User: The target is a RelE/StbE family addiction module toxin from Helicobacter.

Target sequence: MKVQNQRVFLELKKLCQMTSLFKRMLKSLNPQDLSKLKIMIRTILSGKQLPRNYAKHPLKSQATYLDCHVRPDLVLIYRHDNSGLLLVDLGKHNKVFKK

Starting antibody Fv, with heavy (HC) and light (LC) chains each numbered sequentially: VH: QVQLQQSGAELVKPGASVKISCKASGYTFTSYAINWVKQRPGKGLEWIGQILPIFDEANYNGKFKGKATLTADKSSSTAYMQFSSLTSEDSAVYFCARHNVMTGSEFLYWGQGTTLTVSS VL: DIQMTQTTSSLSASLGDRVSISCRASQDVSINLNWYQQKPDGTVKLLIHYKTRLQSGVPSRFSGSGFGTDYSLTITNLEQEDIATYFCQQNKSVPDTFGAGTKLEIK

This is the structural model for those sequences.
């Protein structure tokens, strides 16, 4: 994991839980997308300012999971409930939604 | 299950300061903002602002910036709102509230309210 | 800021009635419109979110509607427990803003 990606991983570990799948995808994320991801996580935790087109789409088979677009073709799958925030998957639209 | 328990009523004089608490239980405190809402007797509701406990950061409605200070104590799962230089205009019921999991800023869980009376 | 106007401050109705409570926004807020109920003891709960969706546990006799800048909360078959003050809220734009409330009373 590159130095910047390792720093973001340590920051996220303090904020939320992460699946093994998400951790693998984080390792190869470029610096611009890392920065956008951090902003998106902060926005999710505040409960405000998520653009409607980037948030709130329950997965058809798993109503407790949500998606948002870190950018147009980079999608975060997450769960935010009373136990906290879980980051599940991160990747291109066509790969994330085939699952 | 999720509960927001607020501190008791306050009777204070103009010019004083007061600190109202909101103790959260039944969820991971650092994973949600705590919002504060003002209700004047017989009037509507006004959003004051929110505290993000994990970052110890607050966002304010511009109308309340400089009047209210929002903080949180992660170890006790408690949010605080402090007022300074109180006037009769600050007499109101104050609520803390937590937003919904799915959609943003609609408030699903509410504290019981704290009545603040500012009188000479 | 987006202003939310509830021009009717109080409304009297009989048990079993159908009532509608109006809320007007200073601009179109689409589905970013919510309704809250405040009981006489001061407790507040969410009734409607996304303009038309009932929050879990809310009776189906409550419904929300609206188009453009005009929004309504409708209660059918009015029951004693519906005695409360009802507030609309927009969450399209920060700061969140609320109407002044409409108090529902039984005559």
């Amino acid at each position: 994991m590159k130095v910047q990606n390792q720093r973001v991983f340590l920051e996220l570990k303090k904020l939320c839980q992460m699946t093994s799948l998400f951790k693998r995808m984080l390792k190869s994320l470029n610096p611009q997308d890392l920065s956008k991801l951090k902003i998106m996580i902060r926005t999710i935790l505040s409960g405000k300012q998520l653009p409607r087109n980037y948030a709130k789409h329950p997965l058809k088979s798993q109503a407790t999971y949500l998606d948002c677009h870190v950018r147009p073709d980079l999608v975060l799958i997450y769960r935010h409930d009373n136990s906290g925030l879980l980051l599940v998957d991160l990747g291109k639209h066509n790969k994330v939604f085939k699952k | 299950q999720v509960q927001l328990q607020q501190s008791g009523a306050e009777l204070v004089k103009p010019g004083a300061s007061v600190k109202i608490s909101c103790k959260a239980s039944g969820y991971t405190f650092t994973s949600y903002a705590i919002n504060w809402v003002k209700q004047r007797p017989g009037k509507g509701l006004e959003w004051i602002g929110q505290i993000l406990p994990i970052f110890d950061e607050a966002n304010y409605n511009g109308k309340f910036k400089g009047k209210a200070t929002l903080t949180a104590d992660k170890s006790s799962s408690t949010a605080y709102m402090q007022f300074s230089s109180l006037t009769s205009e600050d007499s109101a019921v104050y609520f803390c509230a937590r937003h919904n999991v799915m959609t943003g800023s609609e408030f699903l869980y509410w504290g019981q309210g704290t009545t603040l009376t500012v009188s000479s | 800021d987006i202003q939310m106007t509830q021009t009717t401050s109080s409304l009297s109705a009989s048990l079993g009635d159908r009532v509608s409570i109006s809320c007007r926004a200073s601009q179109d807020v689409s589905i970013n419109l919510n309704w809250y109920q405040q009981k006489p003891d001061g407790t507040v709960k969410l009734l409607i979110h996304y303009k038309t969706r009932l929050q879990s546990g809310v009776p189906s006799r409550f419904s929300g509607s609206g188009f453009g800048t005009d929004y309504s909360l409708t209660i059918t078959n009015l029951e004693q427990e519906d005695i409360a003050t009802y507030f609309c809220q927009q969450n399209k734009s920060v700061p969140d803003t609320f109407g002044a409330g409409t108090k529902l009373e039984i005559k």

Model: Every structure and outcome here is a computer prediction, with no binding measurements behind it.

User: What happens with HC Phe55 to Glu plus LC Asn32 to Gln?

Model: Predicted binding is greatly reduced. HC Phe55, in CDR-H2, packs against target Leu15, Arg42 and Leu45, while LC Asn32 has no stable contact. The variant cannot be placed reliably, but a carboxylate probably suits that leucine patch poorly.

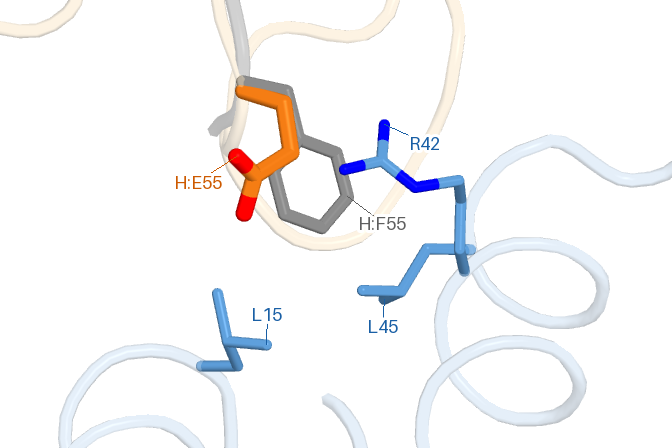
HC Phe55 to Glu, overlaid on the earlier pose near target Leu15, Arg42 and Leu45, with the old side chain gray, the new orange and target residues blue. Throughout, dashed lines are the polar contacts of just the one model drawn; the text goes by what most predictions agree on, which may be fewer bonds.

User: And HC Tyr27 to His with LC Asn32 to Tyr?

Model: The pair is predicted to be harmful. HC Tyr27, in CDR-H1, rests against target Asn82, which a smaller ring may cover less well. The new pose is uncertain, and either swap could be responsible.

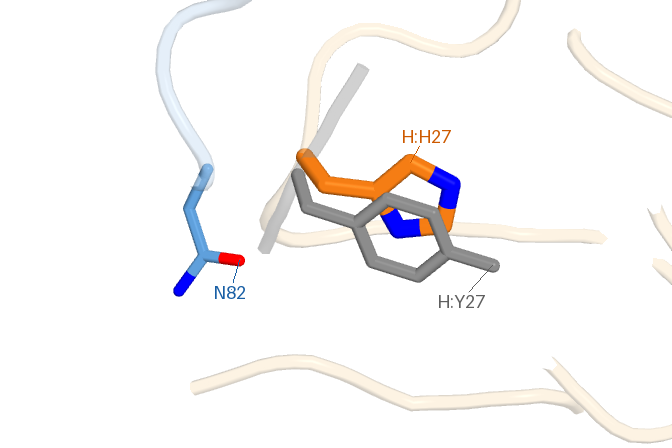
HC Tyr27 to His, beside target Asn82.

User: What about HC Tyr27 to Asn alone?

Model: That gives a large predicted loss, with no dependable pose. A short amide apparently cannot replace the broad ring against target Asn82.

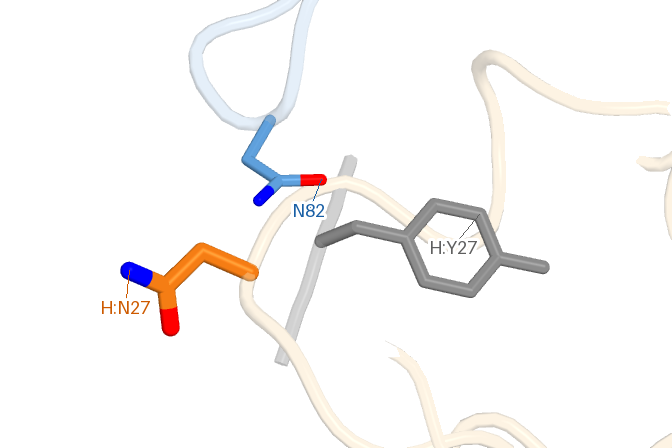
HC Tyr27 to Asn, with target Asn82.

User: HC Tyr27 to Gln together with HC Phe107 to Asp?

Model: This is predicted to be very damaging. It removes the ring against target Asn82 and another, in CDR-H3, that only grazes target Lys48. No clear pose emerges, and the two effects cannot be separated.

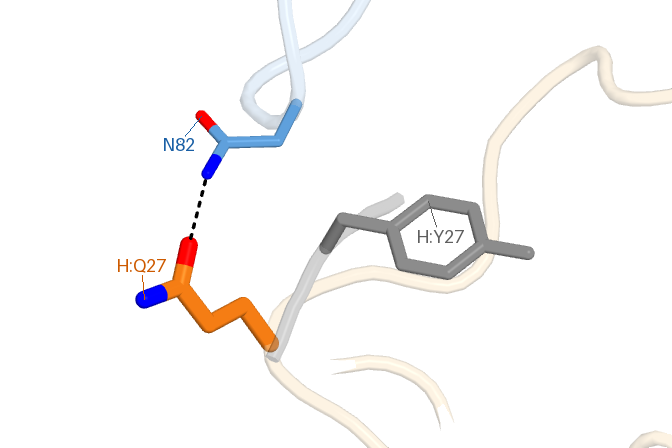
HC Tyr27 to Gln, near target Asn82.

User: How do HC Glu57 to Asp and LC Ile31 to Leu fare?

Model: Predicted binding is reduced. The shorter acid in CDR-H2 keeps the salt bridge to target Arg42, but LC Leu31, in CDR-L1, loses isoleucine's packing on Arg52. Added packing on target Leu45 and His80 does not appear to compensate.

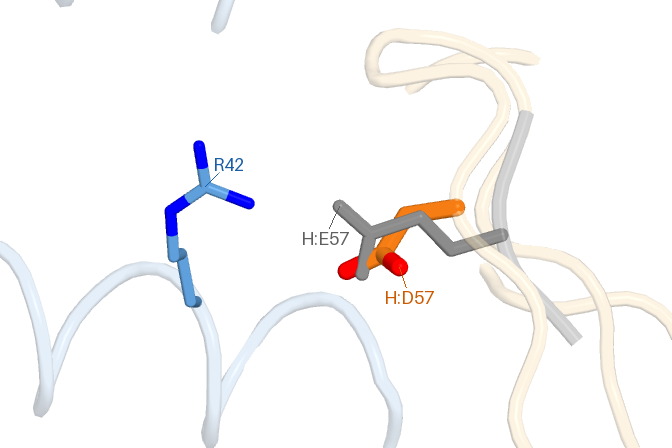
HC Glu57 to Asp, with target Arg42.

User: LC Asn32 to Gly with LC Tyr50 to Met?

Model: Both together are predicted to be tolerated, so the starting design remains the running best. LC position 32 has no stable contact before or after, and CDR-L2 gives up only a glancing touch on target Arg52.

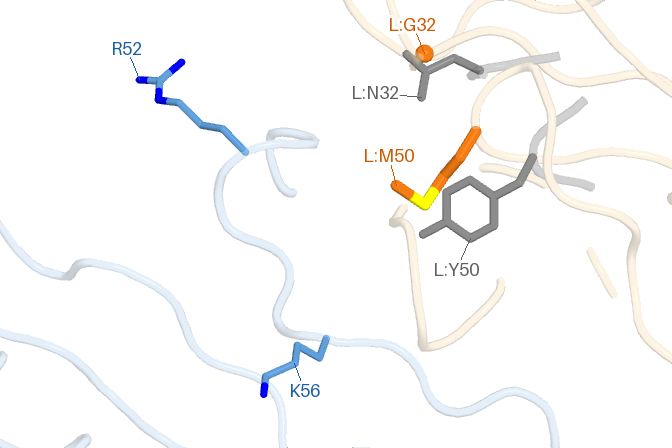
LC Tyr50 to Met and Asn32 to Gly, with target Arg52 and Lys56.

User: What do HC Leu52 to Trp and LC Asp96 to Lys do?

Model: They bring a large predicted loss. HC Leu52, in CDR-H2, packs on target Ser46, and LC Asp96, in CDR-L3, forms a salt bridge with target Lys48. Crowding by tryptophan and repulsion between lysines are both plausible, though the pose is too uncertain to tell.

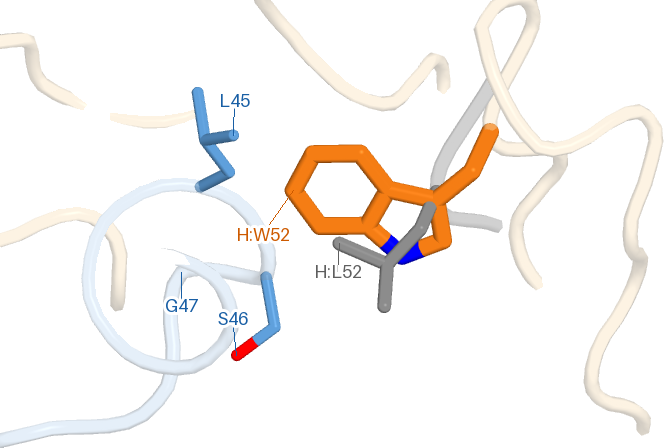
HC Leu52 to Trp, with target Leu45, Ser46 and Gly47.

User: And HC Ser105 to Asn?

Model: Predicted binding is essentially unchanged. This CDR-H3 residue keeps its hydrogen bond to target Gly47, which runs between backbones and needs no particular side chain. Its packing on target Lys48 goes, as does the LC Asp96 salt bridge, while HC Val101 gains contact with target His80.

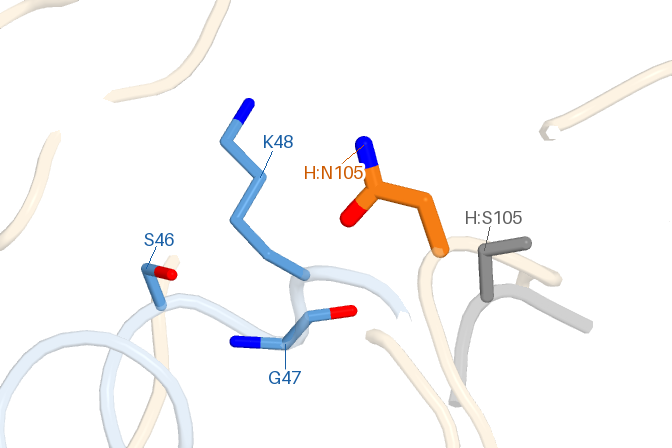
HC Ser105 to Asn, with target Ser46, Gly47 and Lys48.

User: What about HC His99 to Pro?

Model: It is predicted to be very harmful, and leaves no trustworthy pose. The histidine lies against target Ser46 and Gly47. Proline removes that imidazole and may also distort CDR-H3.

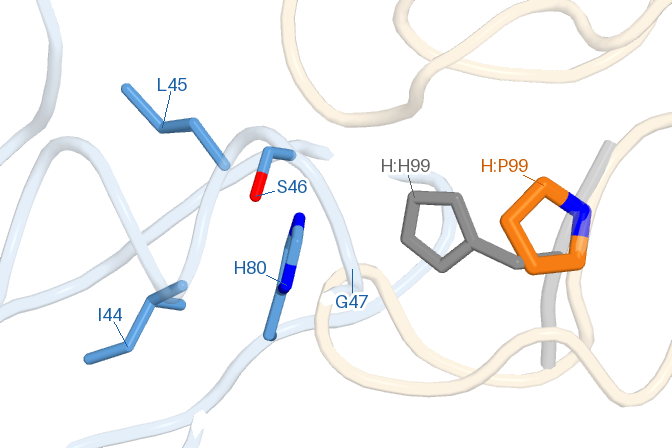
HC His99 to Pro, overlaid on the earlier pose beside target Ile44 through Gly47 and His80.

User: HC His99 to Thr with HC Ser105 to Glu?

Model: Predicted binding is sharply reduced. Both original residues contact target Gly47, and the variant has no reliable placement. Losing histidine's fit would agree with the proline result, but glutamate may contribute.

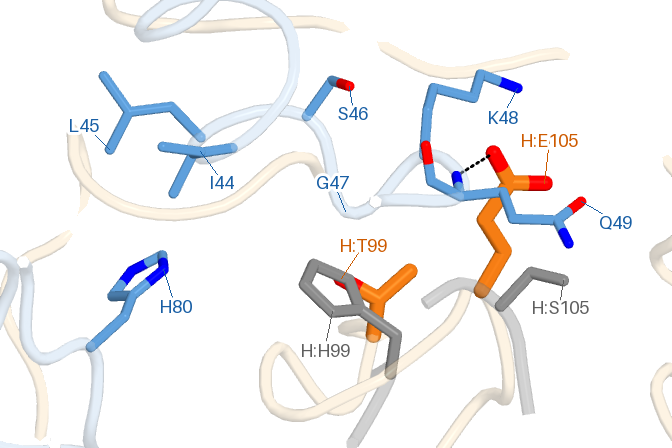
HC Ser105 to Glu and His99 to Thr, with target Ile44 through Gln49 and His80.

User: HC Phe55 to Tyr with LC Asp96 to Gln?

Model: The result is a predicted loss. Tyrosine adds a hydroxyl to the ring that meets target Leu15 and Leu45, and glutamine removes the charge that pairs with Lys48. With the pose unresolved, neither can be singled out.

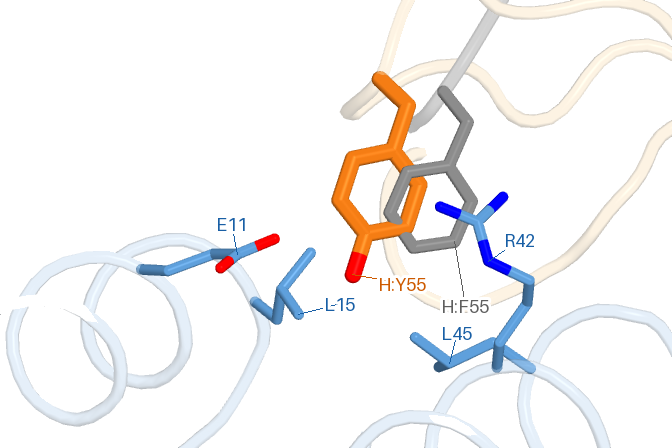
HC Phe55 to Tyr, with target Glu11, Leu15, Arg42 and Leu45.

User: How about HC Tyr32 to His and HC Tyr109 to Phe?

Model: Predicted binding is improved, and this variant becomes the running best. In CDR-H1, Tyr32 packs on target His80 and Asp81 and bonds to the Asp81 backbone. Histidine gives up Asp81 but both packs on and hydrogen-bonds to His80. In CDR-H3, Phe109 drops a faint contact with target Asn82.

Elsewhere, LC Asn32 gains packing and a hydrogen bond with target Gln49, while the Lys48 salt bridge and HC His99's packing on Ser46 disappear. The His80 bond may help, but neither swap is tested alone.

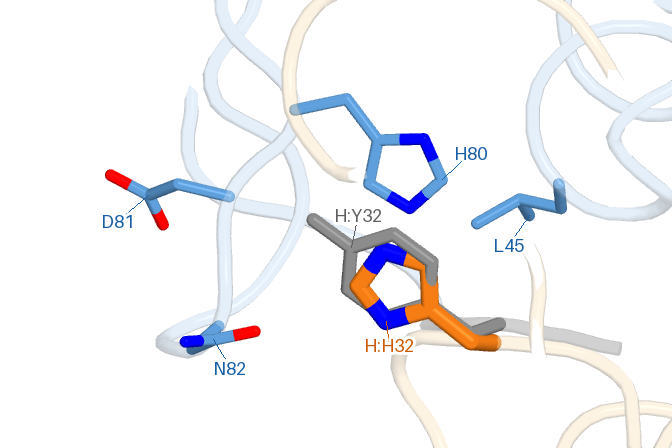
HC Tyr32 to His, with target Leu45, His80, Asp81 and Asn82.

User: From there, what does HC Gln50 to Asn do?

Model: It causes a large predicted loss. Glutamine, in CDR-H2, hydrogen-bonds to the backbone of target Ser46, whereas asparagine only brushes Ser46 and Lys48. One methylene shorter, the amide seems unable to reach.

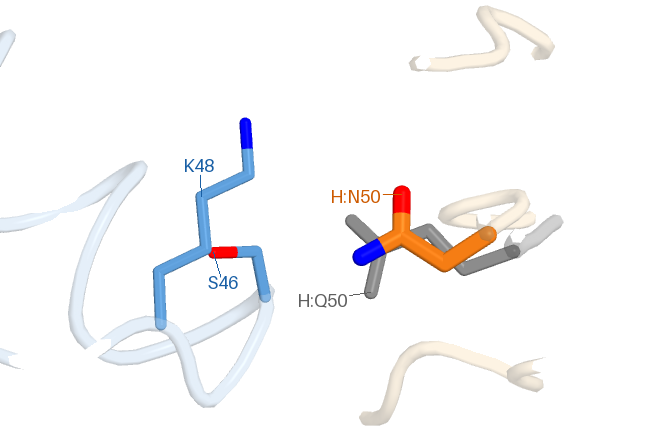
HC Gln50 to Asn, with target Ser46 and Lys48.

User: HC Ser31 to Thr with LC Asn91 to Ser?

Model: These are predicted to be damaging. Threonine keeps CDR-H1's backbone hydrogen bond to target His80 and adds packing on Leu45. LC position 91, in CDR-L3, skims target Gln49 either way. LC Asn32 loses its hold on Gln49, which may outweigh several contacts gained elsewhere.

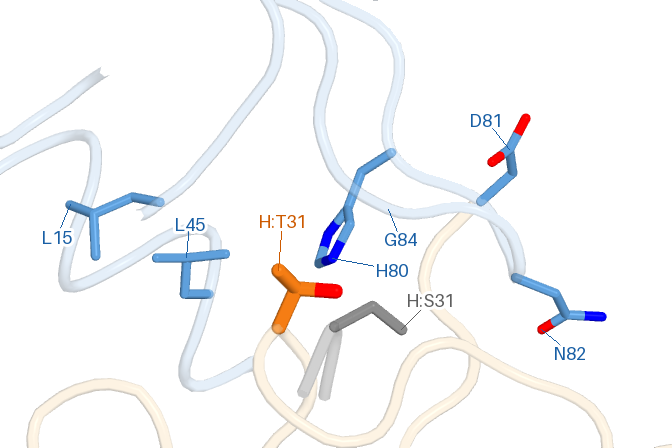
HC Ser31 to Thr, with target Leu15, Leu45, His80, Asp81, Asn82 and Gly84.

User: And HC Tyr27 to Gln by itself?

Model: Predicted binding is greatly reduced. Glutamine makes no lasting contact where tyrosine packs on target Asn82, again suggesting that an amide cannot stand in for the ring.

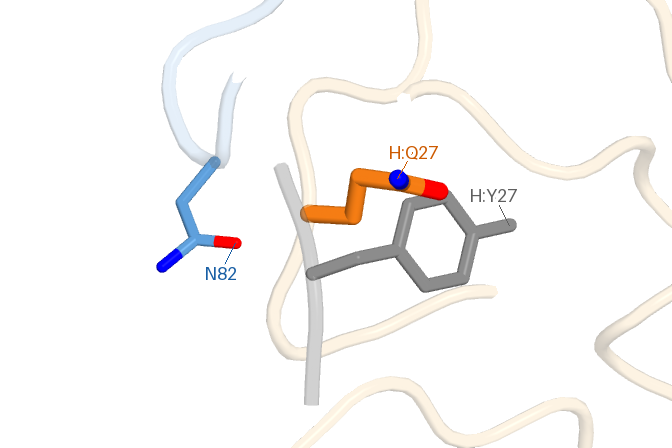
HC Tyr27 to Gln, beside target Asn82.

User: What about HC Ser31 to Leu?

Model: This swap is predicted to be advantageous and joins the running best. Leucine keeps serine's backbone bond to target His80 and reaches both Leu15 and Leu45, probably burying more of that hydrophobic patch. HC Leu52 also gains packing on target Leu45, HC Val101 meets His80, and HC His32 bonds to the Asp81 backbone. LC Asn32 loses its packing on target Gln49 but keeps the hydrogen bond.

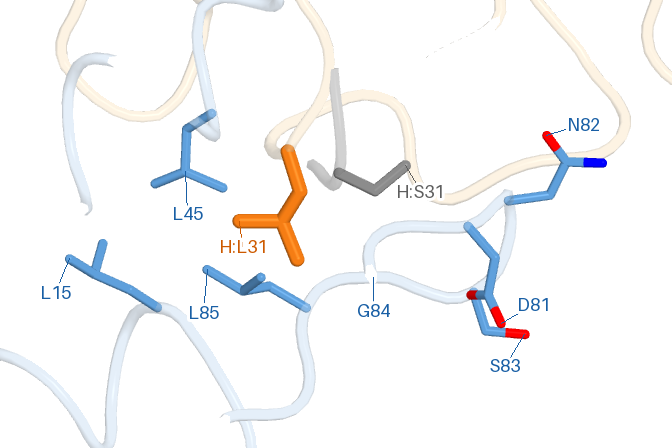
HC Ser31 to Leu, with target Leu15, Leu45 and Asp81 through Leu85.

User: HC Tyr27 to Ser with HC Arg98 to Asn?

Model: Together they are predicted to be highly damaging, with no convincing pose. Tyrosine packs on target Asn82, and arginine hydrogen-bonds to it from CDR-H3. Both shorter replacements may fall out of reach.

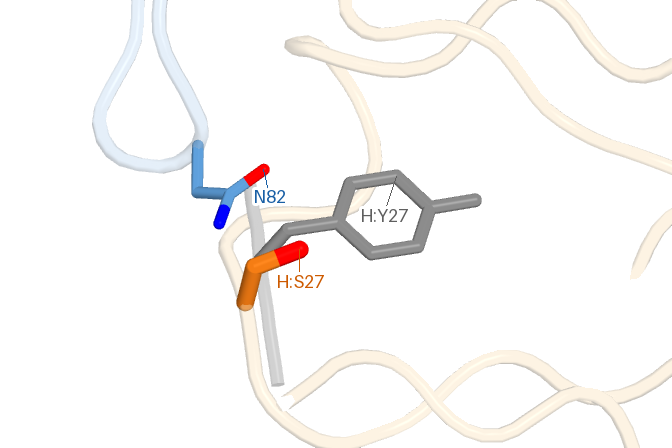
HC Tyr27 to Ser, overlaid on the earlier pose near target Asn82.

User: And HC Leu31 to Val with HC Leu52 to Tyr?

Model: A large predicted loss follows. Both leucines pack on target Leu45, with HC Leu31 also touching Leu15 and HC Leu52 touching Ser46. Valine may be too short or tyrosine too bulky, but the uncertain pose leaves this open.

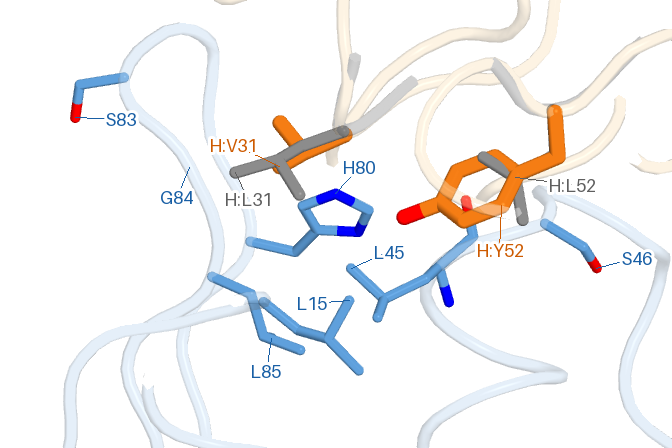
HC Leu31 to Val and Leu52 to Tyr, with target Leu15, Leu45, Ser46, His80 and Ser83 through Leu85.

User: Which design is best overall?

Model: The one carrying HC Ser31 to Leu, Tyr32 to His and Tyr109 to Phe. Its predicted binding is greatly improved over the start, and its interface is modelled with confidence.

Final sequence: VH: QVQLQQSGAELVKPGASVKISCKASGYTFTLHAINWVKQRPGKGLEWIGQILPIFDEANYNGKFKGKATLTADKSSSTAYMQFSSLTSEDSAVYFCARHNVMTGSEFLFWGQGTTLTVSS VL: DIQMTQTTSSLSASLGDRVSISCRASQDVSINLNWYQQKPDGTVKLLIHYKTRLQSGVPSRFSGSGFGTDYSLTITNLEQEDIATYFCQQNKSVPDTFGAGTKLEIK

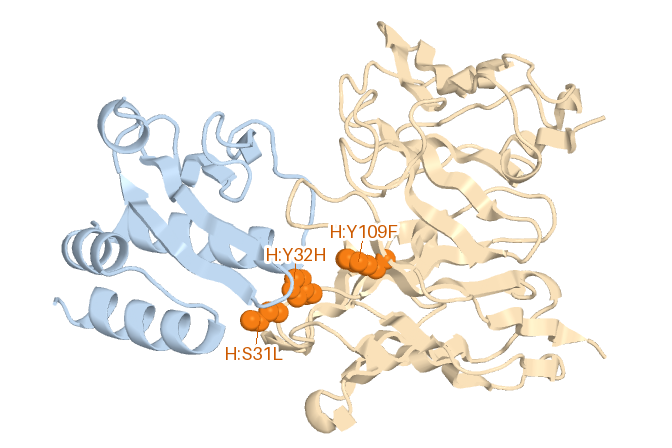
The final complex, with the target pale blue, the binder pale orange and the changed side chains as orange spheres.

User: What does this target want from a binder?

Model: The predictions favor an interface carried mainly by the heavy chain. Target Leu15 and Leu45 suit hydrophobic side chains, supplied by HC Leu31, Leu52, Ile54 and Phe55, with the acidic HC Glu57 pairing with nearby Arg42. The target's Ser46 backbone takes hydrogen bonds from HC His99 and from HC Gln50, whose length appears essential.

Target Asn82 favors the ring of HC Tyr27, supported by hydrogen bonds from HC Arg98 and the Thr28 backbone. HC His32, Val101 and Met102 cover target Arg79 through Asp81, while HC Ser105 and LC Asn32 hydrogen-bond to target Gln49. The salt bridge to target Lys48 seems dispensable, since the best design lacks it.

The predictions argue against small polar residues at HC 27, a shorter amide at HC 50 and proline at HC 99. Large aromatics at HC 52 and added polarity at HC 55 also look unfavorable, though those swaps appear only alongside others.